Interviewer: The target is Moraxella succinate dehydrogenase assembly factor 2: MSKEPTLHQRRIIYQARRGLKELDYYIDPYVKEHYLLADDDEQSAFERLLGYEDPDLLLFFLGQDSPDDEKVAHLIQKIKTLKYA

The starting antibody Fv, numbered sequentially along each chain, is: VH: QVHLVQSGSELKKPGASVKVSCKASGYNFTHHPMKWVRQAPGQGLEWMGWINPDTGEPAYAQGFTGRFVFSLDTSVDTAFLEISSLKTEDTGIYYCATSAGDSSDSRYPLPGALAVWGRGTLVTVSS VL: QSVLTQPPSASGTPGQSVNISCSGSSSNIRWLYFYWYQQLPGTAPKLLIYRNNKRPSGVPDRFSGSKSDTSASLAISGLRSEDEADYYCATVDGNSGIQLFGGGTKLTVL

A model of the two together, with the target as the first chain:
Amino acid sequence: MSKEPTLHQRRIIYQARRGLKELDYYIDPYVKEHYLLADDDEQSAFERLLGYEDPDLLLFFLGQDSPDDEKVAHLIQKIKTLKYA
Amino acid sequence: QVHLVQSGSELKKPGASVKVSCKASGYNFTHHPMKWVRQAPGQGLEWMGWINPDTGEPAYAQGFTGRFVFSLDTSVDTAFLEISSLKTEDTGIYYCATSAGDSSDSRYPLPGALAVWGRGTLVTVSS
Amino acid sequence: QSVLTQPPSASGTPGQSVNISCSGSSSNIRWLYFYWYQQLPGTAPKLLIYRNNKRPSGVPDRFSGSKSDTSASLAISGLRSEDEADYYCATVDGNSGIQLFGGGTKLTVL
Repeated sequence: MSKEPTLHQRRIIYQARRGLKELDYYIDPYVKEHYLLADDDEQSAFERLLGYEDPDLLLFFLGQDSPDDEKVAHLIQKIKTLKYA
Repeated sequence: QVHLVQSGSELKKPGASVKVSCKASGYNFTHHPMKWVRQAPGQGLEWMGWINPDTGEPAYAQGFTGRFVFSLDTSVDTAFLEISSLKTEDTGIYYCATSAGDSSDSRYPLPGALAVWGRGTLVTVSS
Repeated sequence: QSVLTQPPSASGTPGQSVNISCSGSSSNIRWLYFYWYQQLPGTAPKLLIYRNNKRPSGVPDRFSGSKSDTSASLAISGLRSEDEADYYCATVDGNSGIQLFGGGTKLTVL
């Protein structure tokens, strides 16, 4: 039995669908396999990550720039690492 | 306040090497990739690539994947550009730049922008 | 073939307005934000416009930017002699991640 998402978590899962193929390659695997299992601090960082504009997020995942939020920056590196594992 | 201080101009012969430095201050060096831009005499701006200070991993634009090497020394917040086997067409001004904003405007790290530039290092390659 | 095309030159007289265009080569490319840089003679470039239409602190409001799907425009109103400079647009091809500068526009104030 998978973990049941709360109403808030369902809203975040919906918000995570950006519709930009280049971003969804990074975000979709994390949402499907990791978000609900993460601790509260990491889930909160993911929610802040989704608050960035799509062009900025793409630059962060490409490694061309970094967000000002250190926990979001760390999470971006984790998400990139999960894609290679 | 964010500053990038570049090393002085260089005069080299073809076949030599040069190493340009870019010392950063006023921001967390490991949080912002360093960008490199070339400007040949009388020409426009040209992306060379960037280096991630967190991982030390460089990325090079097309045309800069051979003789050009980006590196870092995070103990002194300094980025380096090394050009080997210099050619006369390497003559130009080499800029470092970062998206790091002034600390007084911390809500705007400026992703994608070259917010702060070094003054440039002129490299002249002539026989 | 992702390129940004700018007119090589533009001109105006003090007090006039000018627009400098920046056109992407293909409508199939997702262009990210556009940026503009001013390079005064003999100096390093300076950020003029970021995120299509935002001004950093210290850039006067007579400089403004706009964007369409494949192009951007820099408008300079109330031209002054100190605006004589080279102007570069920049963006990222969102499909490939490739960074681009336009070829630059030399603005002359007569």

Designer: All structures and binding outcomes here are computed predictions, not measurements.

Interviewer: With heavy p.Lys35Leu and p.Ser99His, how does binding compare with the starting design?

Designer: It is predicted to be far worse. Both original side chains engage target Asp65, through a salt bridge and a hydrogen bond respectively. The variant has no reliable pose, possibly because that carboxylate loses its partners.

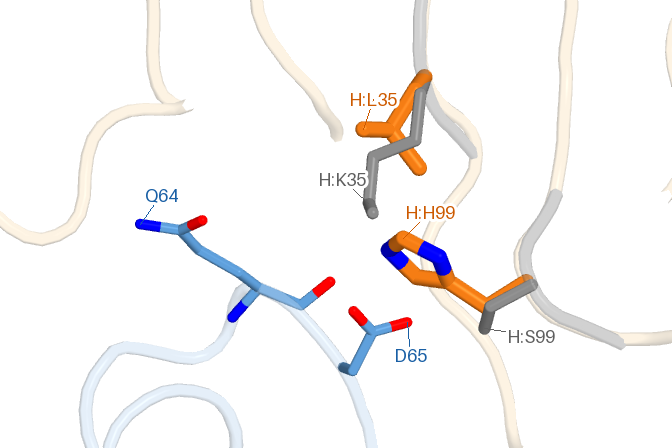
Heavy p.Lys35Leu and p.Ser99His are overlaid on the earlier pose, with old side chains gray, new ones orange, and target Gln64 and Asp65 blue. In every panel, a dashed line is a polar contact in that particular model; the discussion ignores those that don't recur across predictions.

Interviewer: Would heavy p.Ser99Asp with light p.Arg30Glu and p.Gly94Ala bind less well?

Designer: Yes, far less well in the prediction, which cannot place the binder confidently. Aspartate probably repels target Asp65, the serine's former partner, though light Arg30's packing against target Leu20 is also at stake.

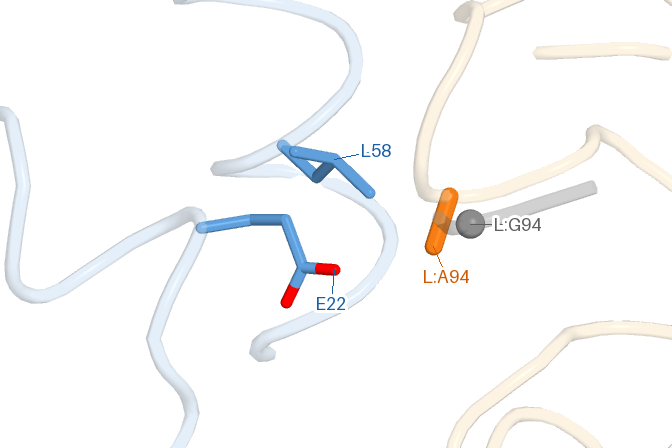
Light p.Gly94Ala is shown with target Glu22 and Leu58.

Interviewer: What do heavy p.Trp50Gly and p.Pro111Asn with light p.Tyr33Leu do to affinity?

Designer: They sharply reduce predicted affinity. The three original rings rest against target residues including Gln64, Phe60 and Pro55, respectively. Removing them plausibly costs too much packing, but the new contacts are uncertain.

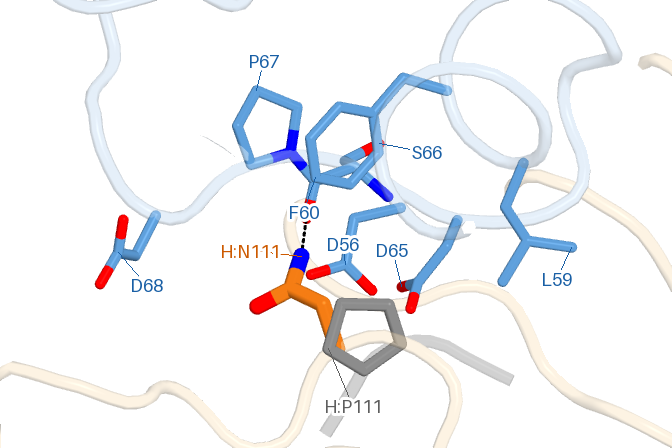
Heavy p.Pro111Asn is shown with target Asp56, Phe60 and Asp65.

Interviewer: True or false: heavy p.Pro33Arg and p.Gly112Ser with light p.Arg30His would outperform the starting design.

Designer: False, modelled binding is far worse, with no dependable pose. Heavy Pro33 lies against target Gln64 and Asp65, and heavy Gly112's backbone hydrogen-bonds to that aspartate. Larger residues may crowd this loop.

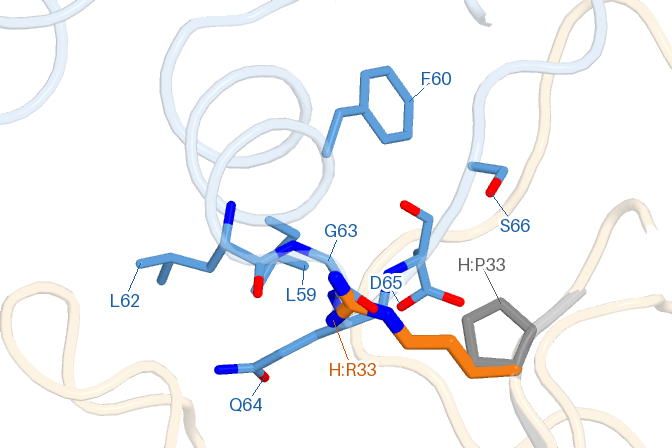
Heavy p.Pro33Arg is overlaid on the earlier pose near target Gln64 and Asp65.

Interviewer: How does binding compare after heavy p.Trp50Glu and p.Ser99Asp with light p.Gly97Tyr?

Designer: It is predicted to be far worse. The placement is unresolved, but the acids may repel target Asp65, and tyrosine could disturb light Gly97's backbone hydrogen bond to target Gln64.

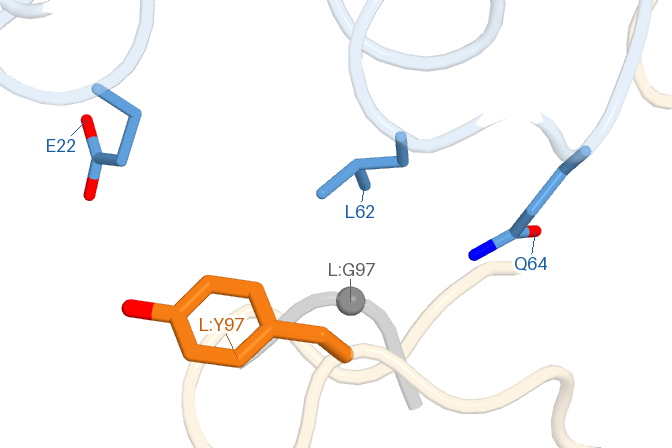
Light p.Gly97Tyr is overlaid on the earlier pose near target Glu22, Leu62 and Gln64.

Interviewer: Would heavy p.His31Lys, p.Pro33Ile and p.Pro111Ile bind less well?

Designer: No, this variant is predicted to bind better and becomes the current lead. Heavy Lys31 trades hydrogen bonds for a salt bridge to target Glu70, while heavy Ile111 keeps proline's contacts and adds target Tyr52. Together these apparently outweigh losses, including heavy residue 33's contact with target Gln64 and heavy Lys35's salt bridge.

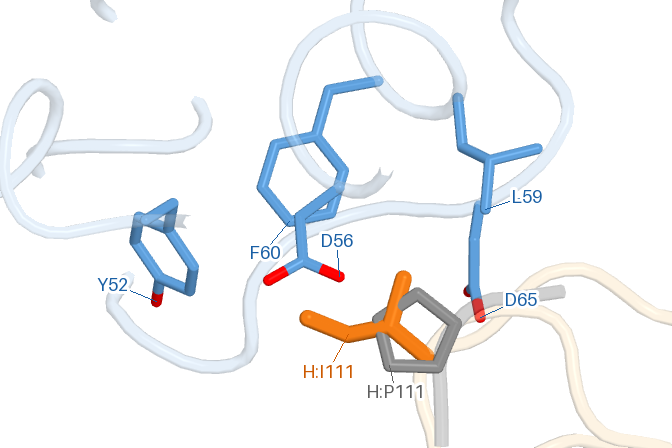
Heavy p.Pro111Ile is shown with target Tyr52, Asp56 and Phe60.

Interviewer: What do light p.Tyr33Lys, p.Gly94Arg and p.Asn95Lys do to affinity?

Designer: Predicted affinity falls far below the current lead's, and no clear pose emerges. Light Tyr33's ring no longer covers target Pro55, and clustering positive charges may add a penalty.

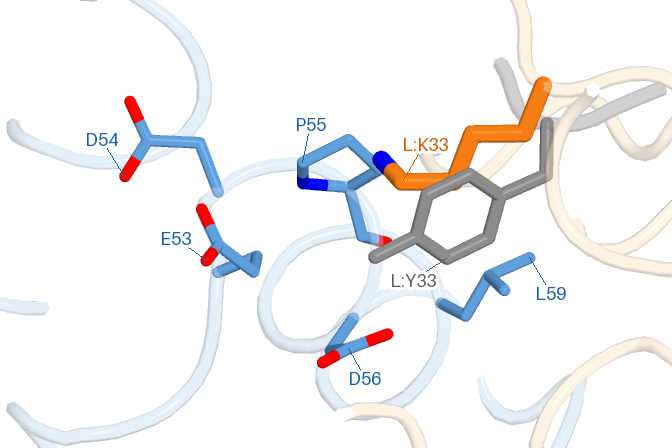
Light p.Tyr33Lys is overlaid on the earlier pose near target Pro55 and Asp56.

Interviewer: True or false: heavy p.Trp50Tyr with light p.Gly97Trp would outperform the current lead.

Designer: False, it is expected to underperform. The tyrosine adds a hydrogen bond to target Leu62's backbone, and light Trp97 gains packing against target Glu22, Leu58 and Leu62. Light Gln99 loses its packing against target Gln64, but the contacts do not readily explain the decline.

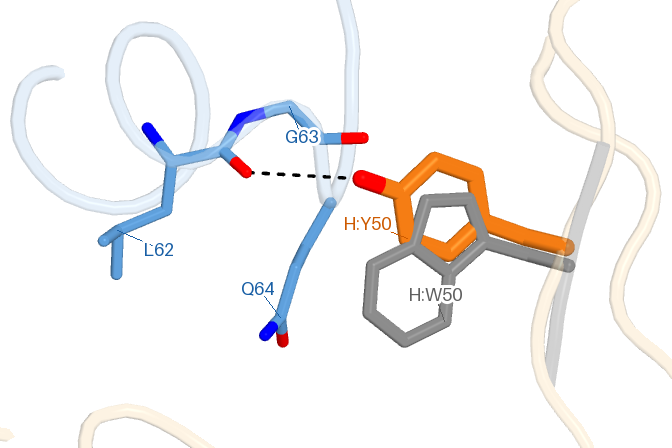
Heavy p.Trp50Tyr is shown with target Leu62, Gly63 and Gln64.

Interviewer: How does heavy p.Asn52His with light p.Gly97Trp compare?

Designer: Modelled binding is worse, and the pose is uncertain. Heavy Asn52 only grazes target Ser66, whereas light Gly97 bonds to target Gln64, so suspicion falls on the bulky tryptophan, though no variant isolates it.

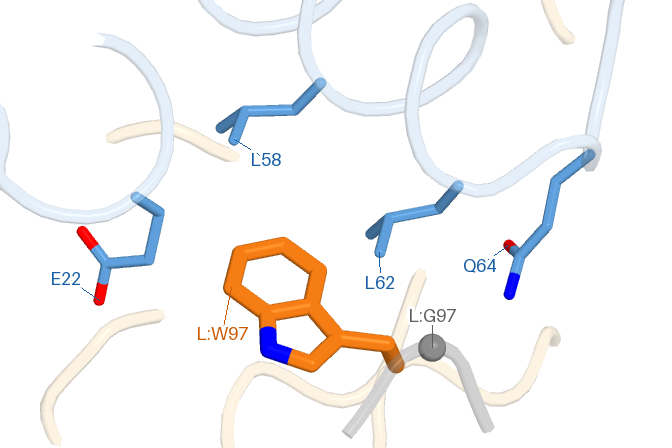
Light p.Gly97Trp is shown with target Leu58, Leu62 and Gln64.

Interviewer: Would heavy p.Trp50Thr and p.Gly112Lys with light p.Gly97His bind less well?

Designer: Yes, predicted binding is far weaker, without a trustworthy pose. Both glycines offer backbone hydrogen bonds to the target's Gln64–Asp65 loop, a close approach that side chains may obstruct.

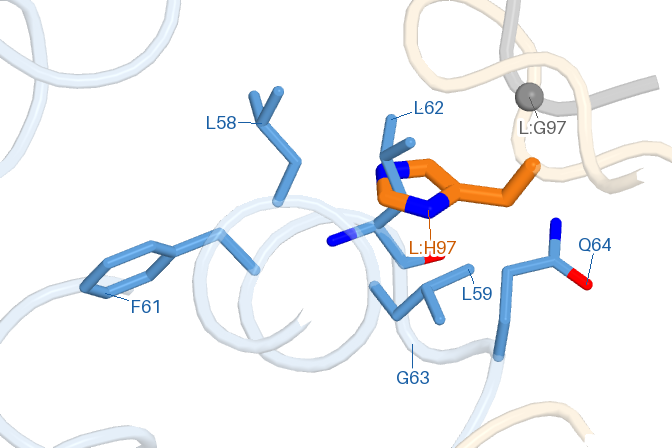
Light p.Gly97His is overlaid on the earlier pose near target Leu62 and Gln64.

Interviewer: What do heavy p.Ile33Leu and p.Ile111Leu do to affinity?

Designer: They reduce predicted affinity. Heavy residue 33 shifts from target Asp65 to Gln64, and heavy residue 111 loses target Tyr52. Hydrophobicity hardly changes, so side-chain shape seems to matter.

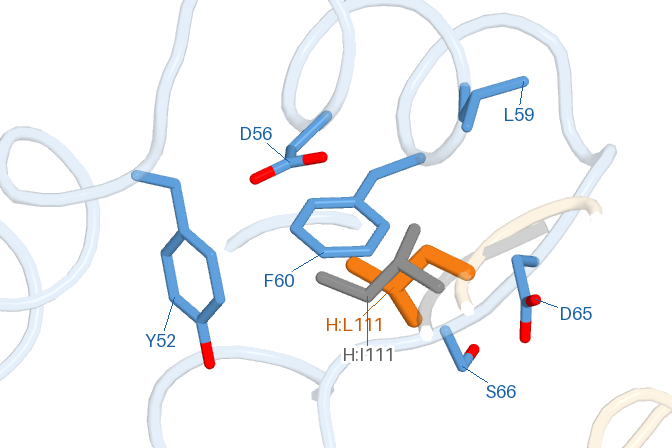
Heavy p.Ile111Leu is shown with target Tyr52, Phe60 and Asp65.

Interviewer: True or false: light p.Pro56Arg and p.Gly94Ile would outperform the current lead.

Designer: True in the prediction, and both carry forward. Light Ile94 reaches target Glu22, where glycine has no lasting contact. Light residue 56 makes no stable contact either way, so the added packing is the likelier cause.

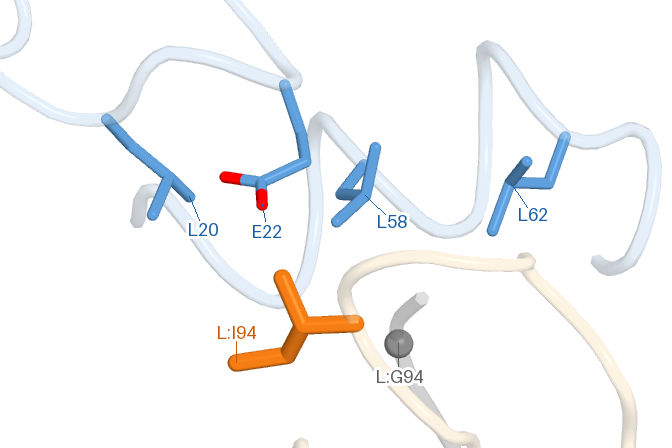
Light p.Gly94Ile is shown with target Glu22 and Leu58.

Interviewer: How does binding compare after heavy p.Lys31Asn and p.Gly112Pro with light p.Asn95Asp?

Designer: It is computed to be far worse, with no settled pose. Proline lacks the backbone NH that heavy Gly112 probably offers target Asp65. Removing a lysine near target Asp68 and adding an acid near target Glu22 may also hurt.

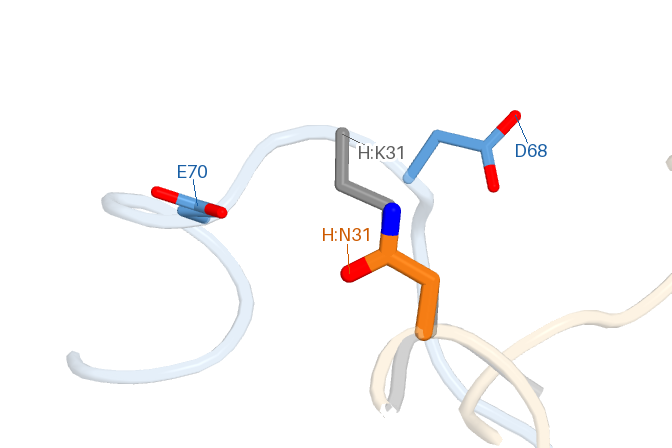
Heavy p.Lys31Asn is overlaid on the earlier pose near target Asp68 and Glu70.

Interviewer: Would heavy p.Ile33Asp and p.Asn52Gln with light p.Arg30Leu bind less well?

Designer: Yes, far less well as modelled. Heavy Asp33 puts negative charge beside target Asp65 in place of isoleucine's packing, and light Arg30's salt bridge to target Glu22 disappears. Both suggest a poorer charge match.

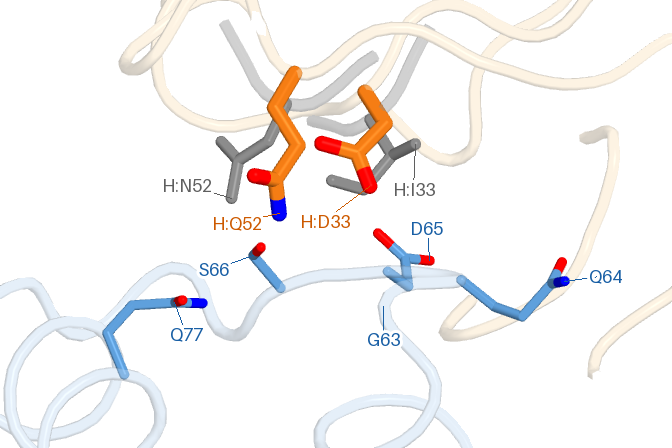
Heavy p.Ile33Asp and p.Asn52Gln are shown with target Asp65, Ser66 and Gln77.

Interviewer: What do heavy p.Asp54Gly and light p.Asn28Ser do to affinity?

Designer: They raise predicted affinity and join the current lead. Neither position consistently touches the target before or after, so contacts leave this gain unexplained.

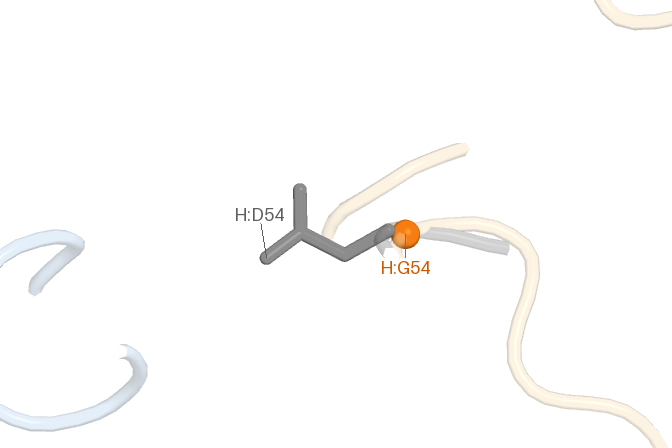
Heavy p.Asp54Gly is shown with no target residue close enough to draw.

Interviewer: True or false: heavy p.Ile33Gln with light p.Leu32Lys and p.Gly97Ala would outperform the current lead.

Designer: False, it is predicted to underperform. The glutamine adds hydrogen bonds to target Gly63 and Ser66. However, light Lys32 abandons leucine's contacts with target Pro55, Leu58 and Leu59, and light Ala97 trades the bond to target Gln64 for packing against Leu62. The losses presumably dominate.

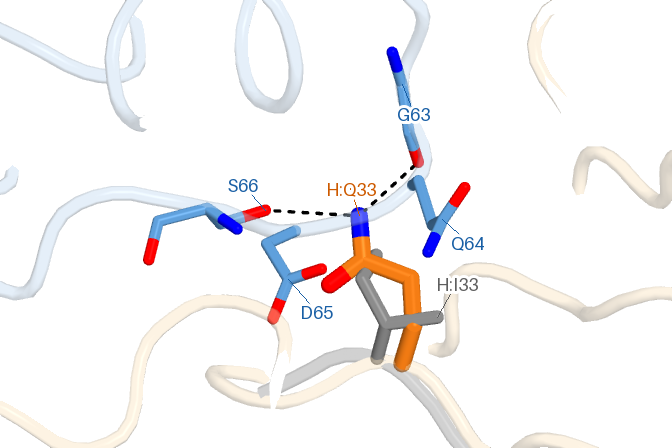
Heavy p.Ile33Gln is shown with target Gly63, Gln64, Asp65 and Ser66.

Interviewer: How does heavy p.Ser106Asp with light p.Ile98Asp and p.Gln99Met compare?

Designer: It is predicted to bind better and becomes the current lead. Heavy Asp106 makes no lasting contact, and both new light residues merely brush target Gln64, which light Gln99 contacts more fully. Elsewhere, heavy Trp47 replaces heavy Trp50 against that target glutamine, and light Trp31 and Val92 gain target Leu20 and Leu59, while light Arg30 loses its salt bridge. The benefit may be indirect.

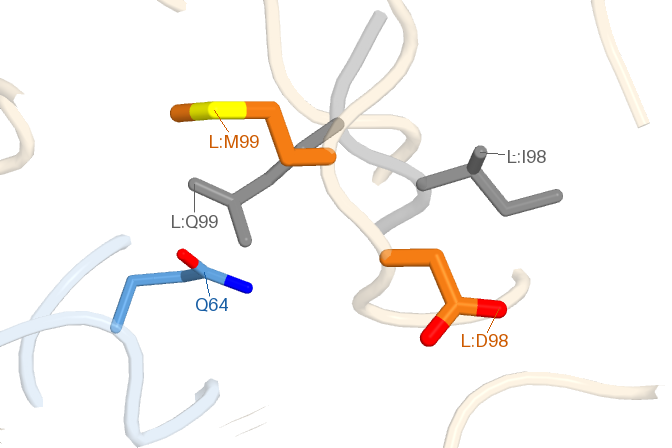
Light p.Ile98Asp and p.Gln99Met are shown with target Gln64.

Interviewer: Which design is best overall?

Designer: That one, predicted to bind far better than the start: VH: QVHLVQSGSELKKPGASVKVSCKASGYNFTKHIMKWVRQAPGQGLEWMGWINPGTGEPAYAQGFTGRFVFSLDTSVDTAFLEISSLKTEDTGIYYCATSAGDSSDDRYPLIGALAVWGRGTLVTVSS VL: QSVLTQPPSASGTPGQSVNISCSGSSSSIRWLYFYWYQQLPGTAPKLLIYRNNKRRSGVPDRFSGSKSDTSASLAISGLRSEDEADYYCATVDINSGDMLFGGGTKLTVL

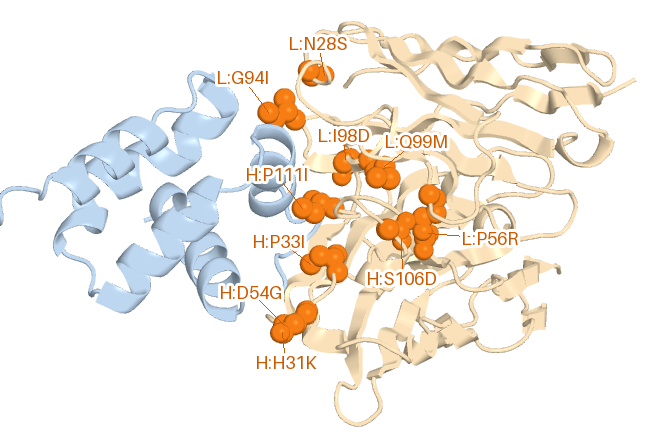
The final complex shows the target pale blue, the binder pale orange and substituted side chains as orange spheres.

Interviewer: What does this target want from a binder?

Designer: The predictions favor a close polar grip on target Gln64 and Asp65, with hydrogen bonds from heavy Lys35 and Ser99 and from the backbones of heavy Gly112 and light Gly97. Heavy Ile33, Trp47 and Trp50 pack around that loop.

Along the target helix bearing Pro55, Leu58, Leu59 and Phe60, they favor hydrophobic or aromatic side chains: heavy Ile111 and light Leu32, Tyr33, Val92 and Ile94. Charged residues complete the site, with light Arg51 at target Asp56, heavy Lys31 at target Asp68, and heavy Glu57 at target Lys80.

Because the substitutions come in groups, individual roles remain inferences. Still, the predictions argue against acids near target Asp65, replacing either bonding glycine, and lysine in place of light Leu32 or Tyr33. Extra contacts alone do not guarantee better predicted binding.